# Mutating a minibinder against MraZ

The binder covers a patch of MraZ, a transcriptional regulator from Burkholderiales, where helices and loops present leucines and aromatic rings alongside glutamines and an arginine. Every structure and binding outcome here is a computed prediction, and none comes from an assay.

Target sequence: MPPASSRFLTADLARSAISALAPAIQAQLGAPEVSGLGVLHIVVLDPAAPAEGEPRILYERSIGDRDRWDVDYADYARRKAAVCWRHRMDGRRLQLLEPHRLQADDCLLWGGVWLDGLVVAASGAFPIWDECFSLMTAAQLRARAWEAAQGAR

Starting minibinder, 85 residues: SVNKAGILQVIRDAVQKGTPNEEAAAQLRENGLKEDVHTVVNHVNFLAGGKIPLEEVKTDFRQMYADKEDAKILVDAIEEVDAER

Each step mutates the incumbent, meaning the best design so far. Mutated positions always belong to the binder.

## 1. Threonine 39 to serine, threonine 59 to alanine

Thr39, in helix 3, hydrogen-bonds to target Trp110, while Thr59, in helix 4, rests against target Tyr76. What this pair does, basically, is sharply reduce predicted binding.

Ser39 bonds to the backbone of target Leu108 instead, and Ala59 hardly reaches the tyrosine. Trimming the threonines probably loosens the fit around both aromatic rings.

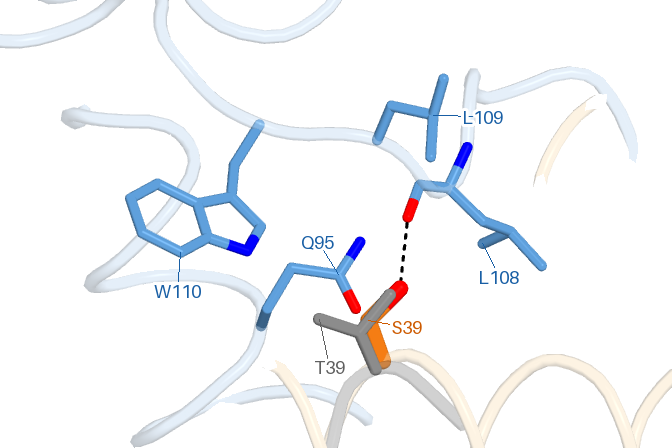
Threonine 39 to serine, with the old side chain gray, the new one orange, and target Gln95, Leu108, Leu109 and Trp110 blue. Throughout, dashed lines are the polar contacts of just the one model drawn; the text follows the consensus of the predictions, so the two can differ.

## 2. Lysine 51 to arginine, methionine 64 to alanine

Loop residue Lys51 leans on target Ala104, and Met64 in helix 4 covers target Leu109. The model says these mutations greatly weaken the interface.

The binder shifts, Arg51 finds no lasting partner, and Ala64 only grazes target Leu109 and Pro127. Lost hydrophobic burial is a plausible cause, though either mutation could be responsible.

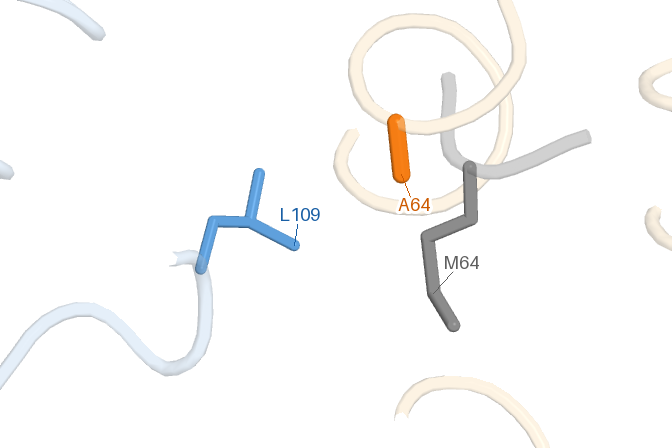
Methionine 64 to alanine, beside target Leu109.

## 3. Aspartate 36 to alanine, phenylalanine 46 to glutamine

Loop residue Asp36 lies against target Trp110 and hydrogen-bonds to it. Phe46, in helix 3, nestles among target Leu102, Gln103, Ala104 and Leu108. With both mutations installed, the design is predicted to be a far inferior binder.

In the shifted complex, Ala36 leaves the tryptophan and Gln46 retains only target Leu108. Alanine's side chain cannot hydrogen-bond, and glutamine likely fills the ring's nonpolar site poorly.

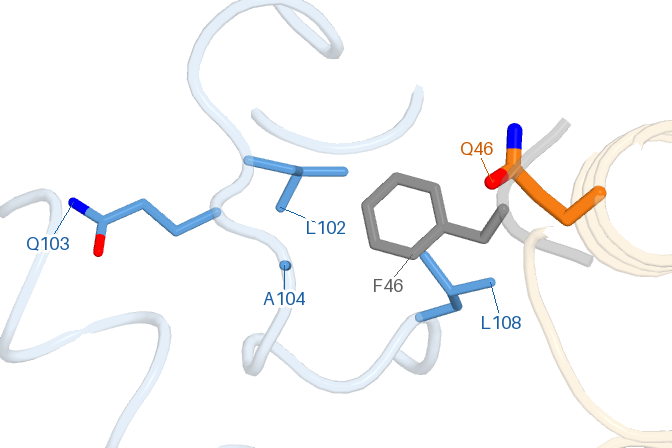
Phenylalanine 46 to glutamine, among target Leu102, Gln103, Ala104 and Leu108.

## 4. Aspartate 36 to glutamine, isoleucine 52 to tryptophan

Asp36 bonds to target Trp110, whereas loop residue Ile52 just brushes target Leu108. When you put these mutations in, predicted affinity falls steeply.

No reliable bound arrangement emerges. Glutamine may overshoot the hydrogen bond, or tryptophan may crowd the target loop.

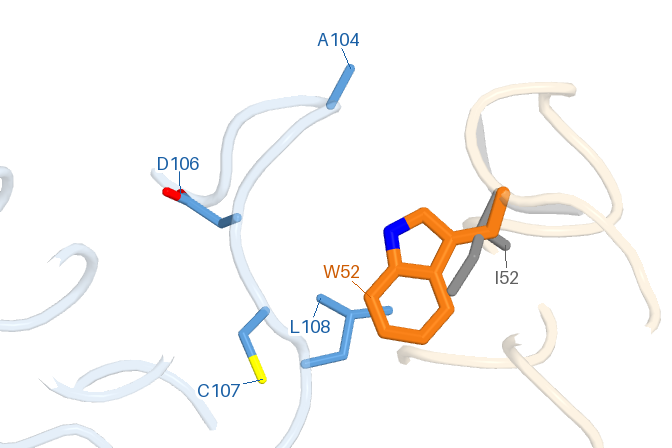
Isoleucine 52 to tryptophan, overlaid on the incumbent's pose near target Ala104, Asp106, Cys107 and Leu108.

## 5. Asparagine 21 to methionine, phenylalanine 46 to glutamine

Asn21, in helix 2, skims target Pro99, and Phe46 sits against the loop around target Ala104. On the matter of this pair, modelled binding suffers badly.

Met21 has no stable contact, and Gln46 again keeps only target Leu108. The binder moves, and its Asn42 stops bonding to target Gln95. Losing the phenylalanine is the suspect shared with step 3, though it is not isolated.

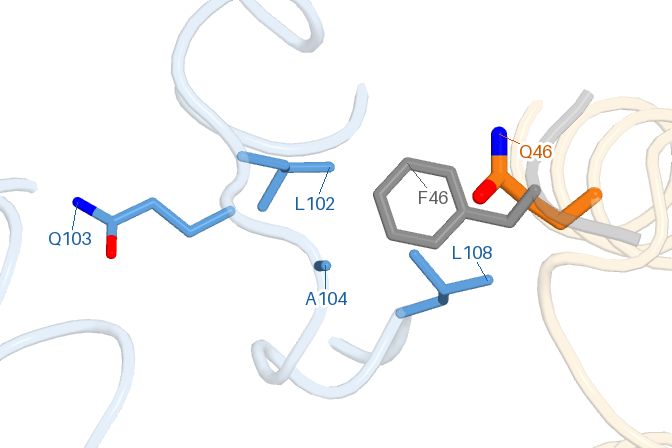
Phenylalanine 46 to glutamine, facing target Leu102, Gln103, Ala104 and Leu108.

## 6. Asparagine 21 to phenylalanine, alanine 66 to proline

Asn21 scarcely meets target Pro99, while loop residue Ala66 touches target Phe126. What these mutations do, basically, is boost predicted binding, so both carry forward in a new incumbent.

Phe21 now lies against the target's proline, and Pro66 keeps the contact with target Phe126. Aromatic rings pair well with prolines, and Pro66 may also stiffen its loop. Either could supply the gain.

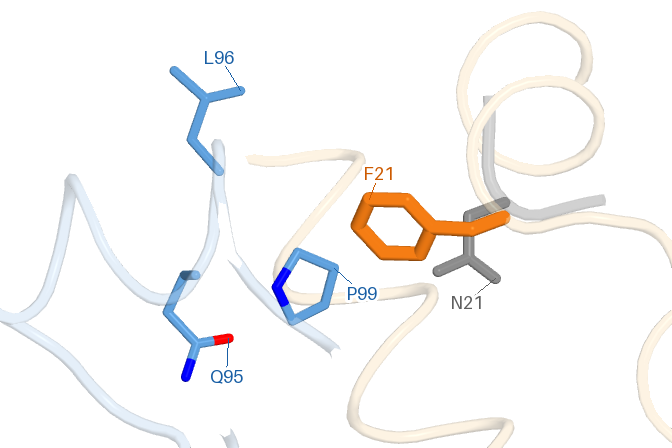
Asparagine 21 to phenylalanine, near target Gln95, Leu96 and Pro99.

## 7. Tyrosine 65 to leucine, proline 66 to aspartate

Both loop residues face target Phe126, Tyr65 glancingly and Pro66 closely. The model says this pair severely weakens the interface.

The binder cannot be placed with confidence. A carboxylate probably suits the target's phenyl ring less well than nonpolar alanine or proline, and losing the tyrosine may add to the cost.

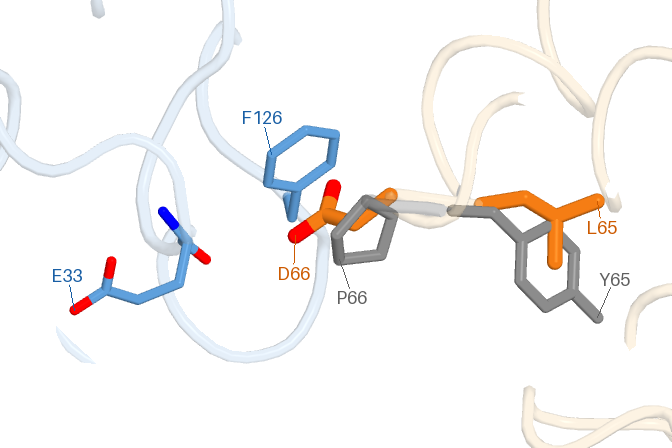
Tyrosine 65 to leucine and proline 66 to aspartate, overlaid on the incumbent's pose near target Glu33 and Phe126.

## 8. Glutamate 22 to methionine, glutamate 56 to tyrosine

Glu22, in helix 2, grazes target Leu96, and Glu56, in helix 4, forms a salt bridge with target Arg79. With these mutations installed, the design is expected to prove a much poorer binder.

Its placement is uncertain. Tyrosine cannot balance the arginine's charge, which may explain part of the drop.

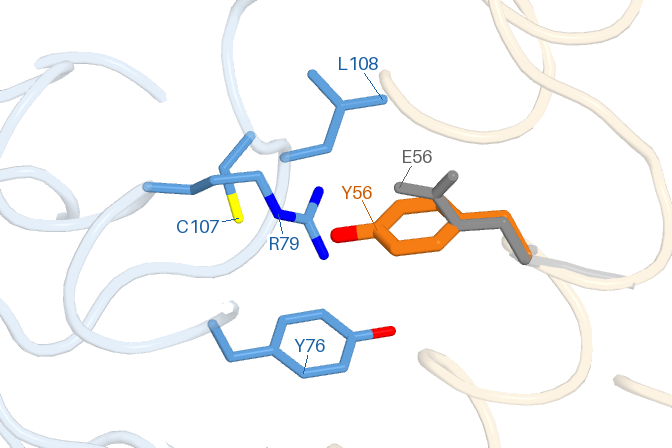
Glutamate 56 to tyrosine, overlaid on the incumbent's pose near target Tyr76 and Arg79.

## 9. Phenylalanine 46 to tyrosine, aspartate 60 to arginine

Phe46 spans target Leu102 and Leu108. Asp60, in helix 4, hydrogen-bonds to target Tyr76 and touches target Leu109. When you put this pair in, computed affinity plunges.

There is no dependable complex to inspect. The added hydroxyl might not fit, or the long, positive arginine might disrupt the bond to the target's tyrosine.

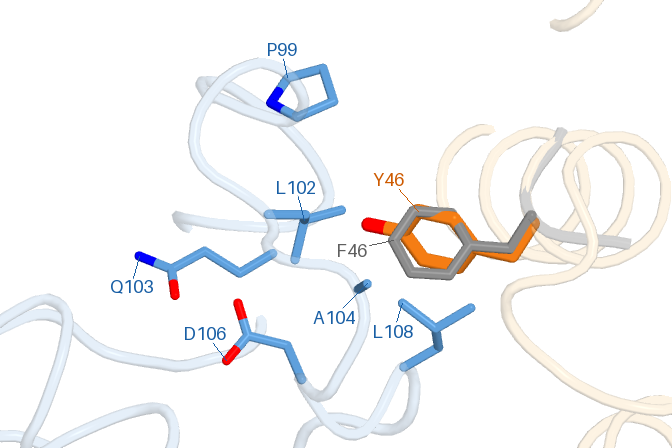
Phenylalanine 46 to tyrosine, overlaid on the incumbent's pose near target Leu102, Ala104 and Leu108.

## 10. Asparagine 42 to methionine, glutamine 63 to phenylalanine

Asn42, in helix 3, bonds to the backbone and side chain of target Gln95 and touches target Leu102. Gln63, in helix 4, lies against target Tyr76 and Leu109. As for these mutations, predicted binding suffers heavily.

No convincing pose results. Methionine likely forfeits the amide's hydrogen bonds, and phenylalanine may be too bulky.

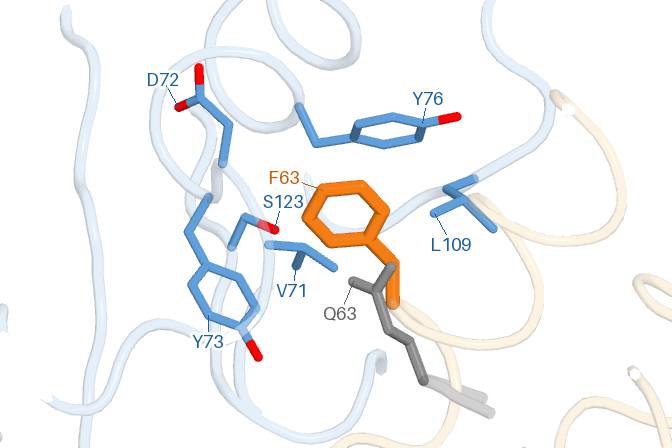
Glutamine 63 to phenylalanine, near target Tyr73, Tyr76 and Leu109.

## 11. Aspartate 60 to methionine, glutamine 63 to leucine

Asp60 and Gln63, a helical turn apart, both contact target Tyr76 and Leu109. What this pair does, basically, is cut predicted binding drastically.

The binding geometry is unresolved. Although this part of the target looks greasy, its tyrosine hydroxyl probably needs a polar partner.

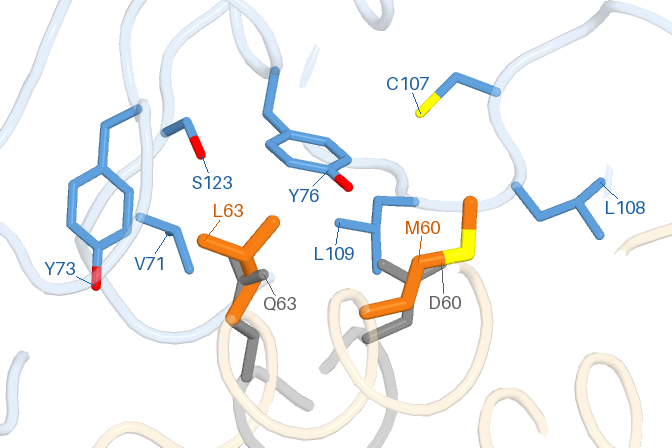
Aspartate 60 to methionine and glutamine 63 to leucine, near target Tyr76, Leu108 and Leu109.

## 12. Aspartate 60 to phenylalanine, proline 66 to tryptophan

Asp60 bonds to target Tyr76, and Pro66 rests on target Phe126. The model says these mutations leave a far weaker interface.

It offers no trustworthy placement. As with arginine and methionine at position 60, a missing hydrogen-bond acceptor could be the trouble, as could tryptophan's bulk at 66.

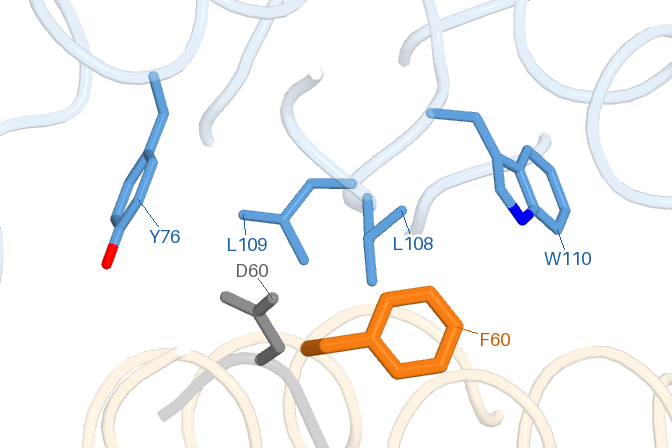
Aspartate 60 to phenylalanine, near target Tyr76, Leu109 and Trp110.

## 13. Phenylalanine 21 to leucine, threonine 39 to asparagine

Phe21 covers target Pro99, and Thr39 bonds to target Trp110. With this pair installed, the binder is predicted to be greatly inferior.

The new contacts cannot be read reliably. Leucine lacks a flat face for the proline, and asparagine, like serine, may miss the fit of threonine's branched side chain.

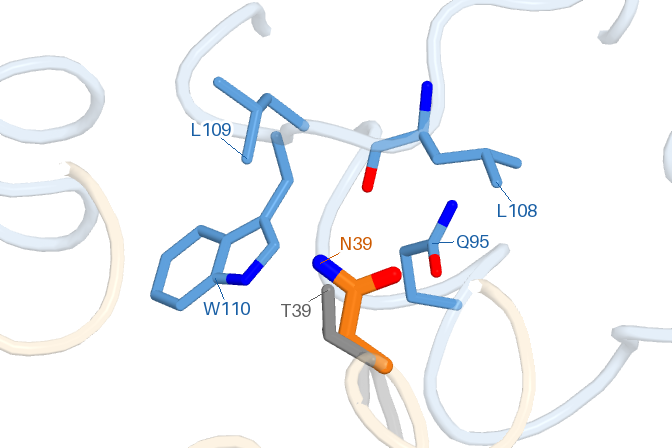
Threonine 39 to asparagine, overlaid on the incumbent's pose near target Gln95 and Trp110.

## 14. Phenylalanine 46 to valine, glutamate 56 to leucine

Phe46 fills the site beside target Leu102 and Leu108, while Glu56 pairs with target Arg79. When you introduce these mutations, expected affinity falls a long way.

The model settles on no clear pose. Valine is probably too short to span the site, and leucine cannot form a salt bridge.

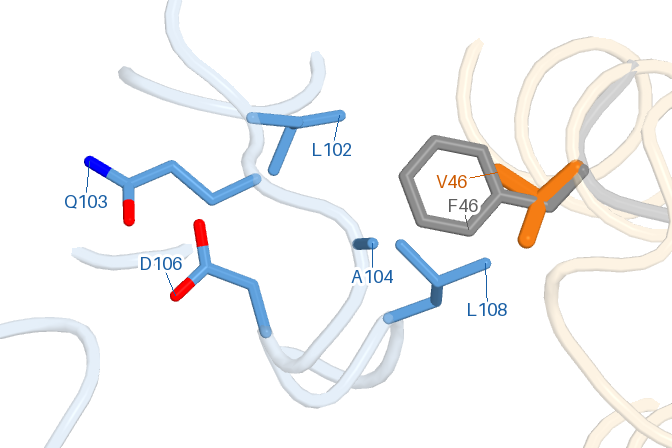
Phenylalanine 46 to valine, overlaid on the incumbent's pose near target Leu102, Ala104 and Leu108.

## 15. Valine 10 to threonine, aspartate 36 to asparagine

Val10, in helix 1, has no persistent target contact, and Asp36 bonds to target Trp110. On the matter of this pair, predicted binding improves, and both mutations join the incumbent.

Thr10 stays off the interface, while Asn36 preserves the packing and hydrogen bond with the tryptophan. Binder Thr39 now bonds to target Gln95 and rests against target Trp110. A neutral group of aspartate's size plausibly sits more comfortably beside the ring, although Thr10 could contribute indirectly.

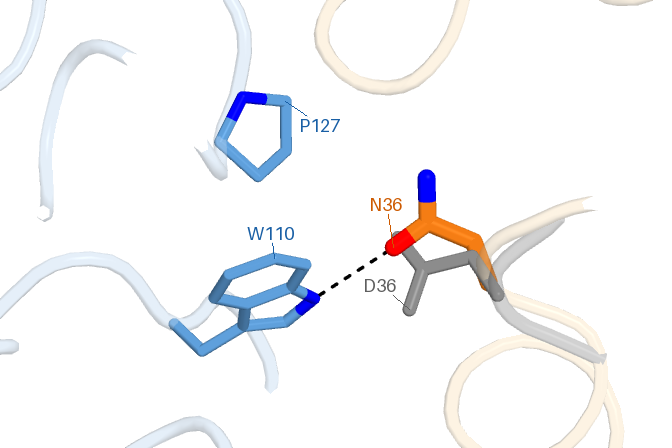
Aspartate 36 to asparagine, beside target Trp110 and Pro127.

## 16. Glutamate 56 to glutamine, methionine 64 to tryptophan

Glu56 pairs with target Arg79, and Met64 lies on target Leu109. The model says these mutations weaken the interface substantially.

Gln56 loses the salt bridge. Trp64 reaches target Leu109, Trp110 and Pro127, but binder Asn36 and Thr39 lose their hold on that target tryptophan. The big ring seems to gain contacts at its neighbors' expense.

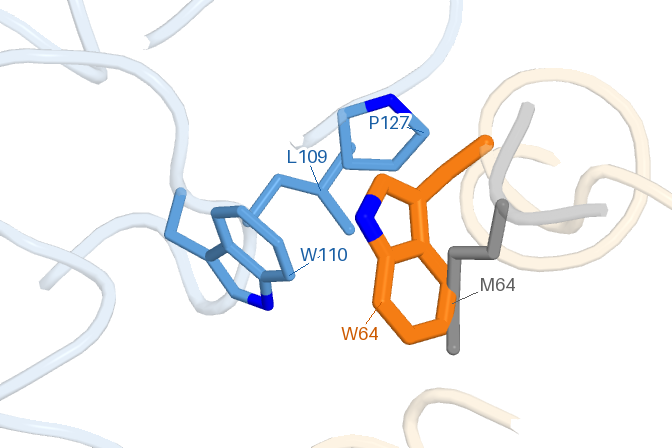
Methionine 64 to tryptophan, near target Leu109, Trp110 and Pro127.

## 17. Asparagine 3 to serine, aspartate 76 to glutamate

Neither loop residue Asn3 nor Asp76 in helix 5 consistently touches the target. With both mutations installed, the design is predicted to be a roughly equivalent binder, so the incumbent stays.

The replacements also find no target partner, which presumably explains why they matter so little.

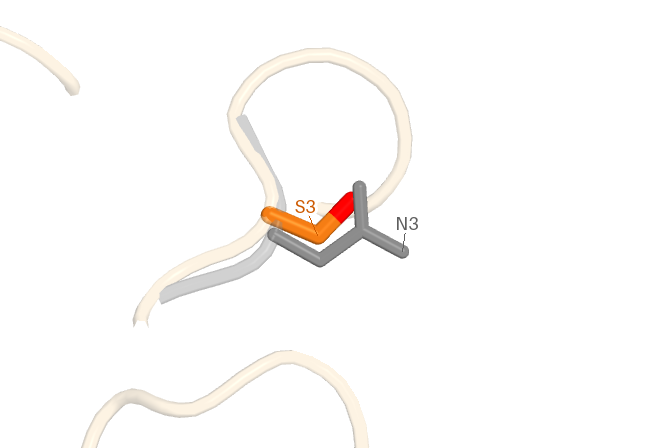
Asparagine 3 to serine, with no target residue close enough to draw.

## 18. Phenylalanine 46 to asparagine, threonine 59 to glycine

Phe46 sits against the loop around target Ala104, and Thr59 against target Tyr76. When you put this pair in, predicted affinity drops sharply.

No credible complex emerges. Both mutations likely remove useful packing, and glycine may also destabilize helix 4.

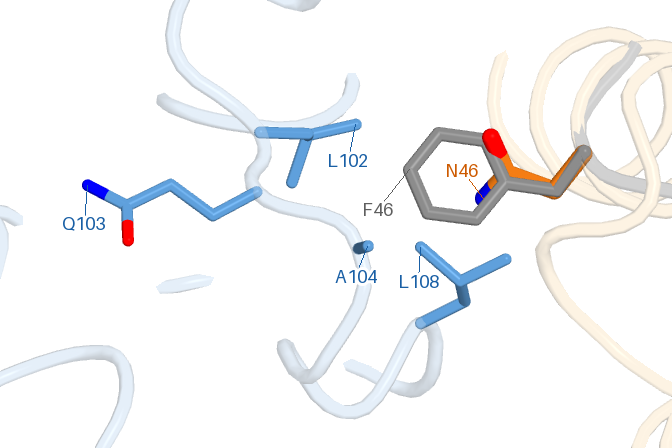
Phenylalanine 46 to asparagine, overlaid on the incumbent's pose near target Leu102, Gln103, Ala104 and Leu108.

## What MraZ wants from a binder

The best design comes from step 15 and carries Thr10, Phe21, Asn36 and Pro66. It is predicted to bind far better than the start, with a confidently modelled interface.

Final sequence: SVNKAGILQTIRDAVQKGTPFEEAAAQLRENGLKENVHTVVNHVNFLAGGKIPLEEVKTDFRQMYPDKEDAKILVDAIEEVDAER

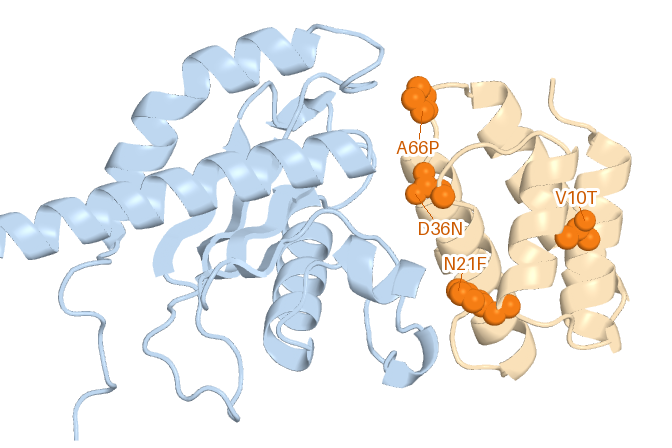
The final complex, with the target pale blue, the binder pale orange and side chains that differ from the start as orange spheres.

Because the mutations come in pairs, preferences at single positions are inferences. In helix 3, the predictions favor phenylalanine at 46 against target Leu102 and Leu108, with threonine at 39 and asparagine at 42 bonding to target Gln95. In helix 4, they favor glutamate at 56 for target Arg79, methionine at 64 for target Leu109, and the polar Thr59, Asp60 and Gln63 around target Tyr76.

Around those helices, they favor an aromatic ring at 21 for target Pro99, a short neutral amide at 36 for target Trp110, and a compact nonpolar residue at 66 for target Phe126. They argue against trimming the packing residues, neutralizing the salt bridge, or trading hydrogen-bonding side chains for hydrophobic bulk.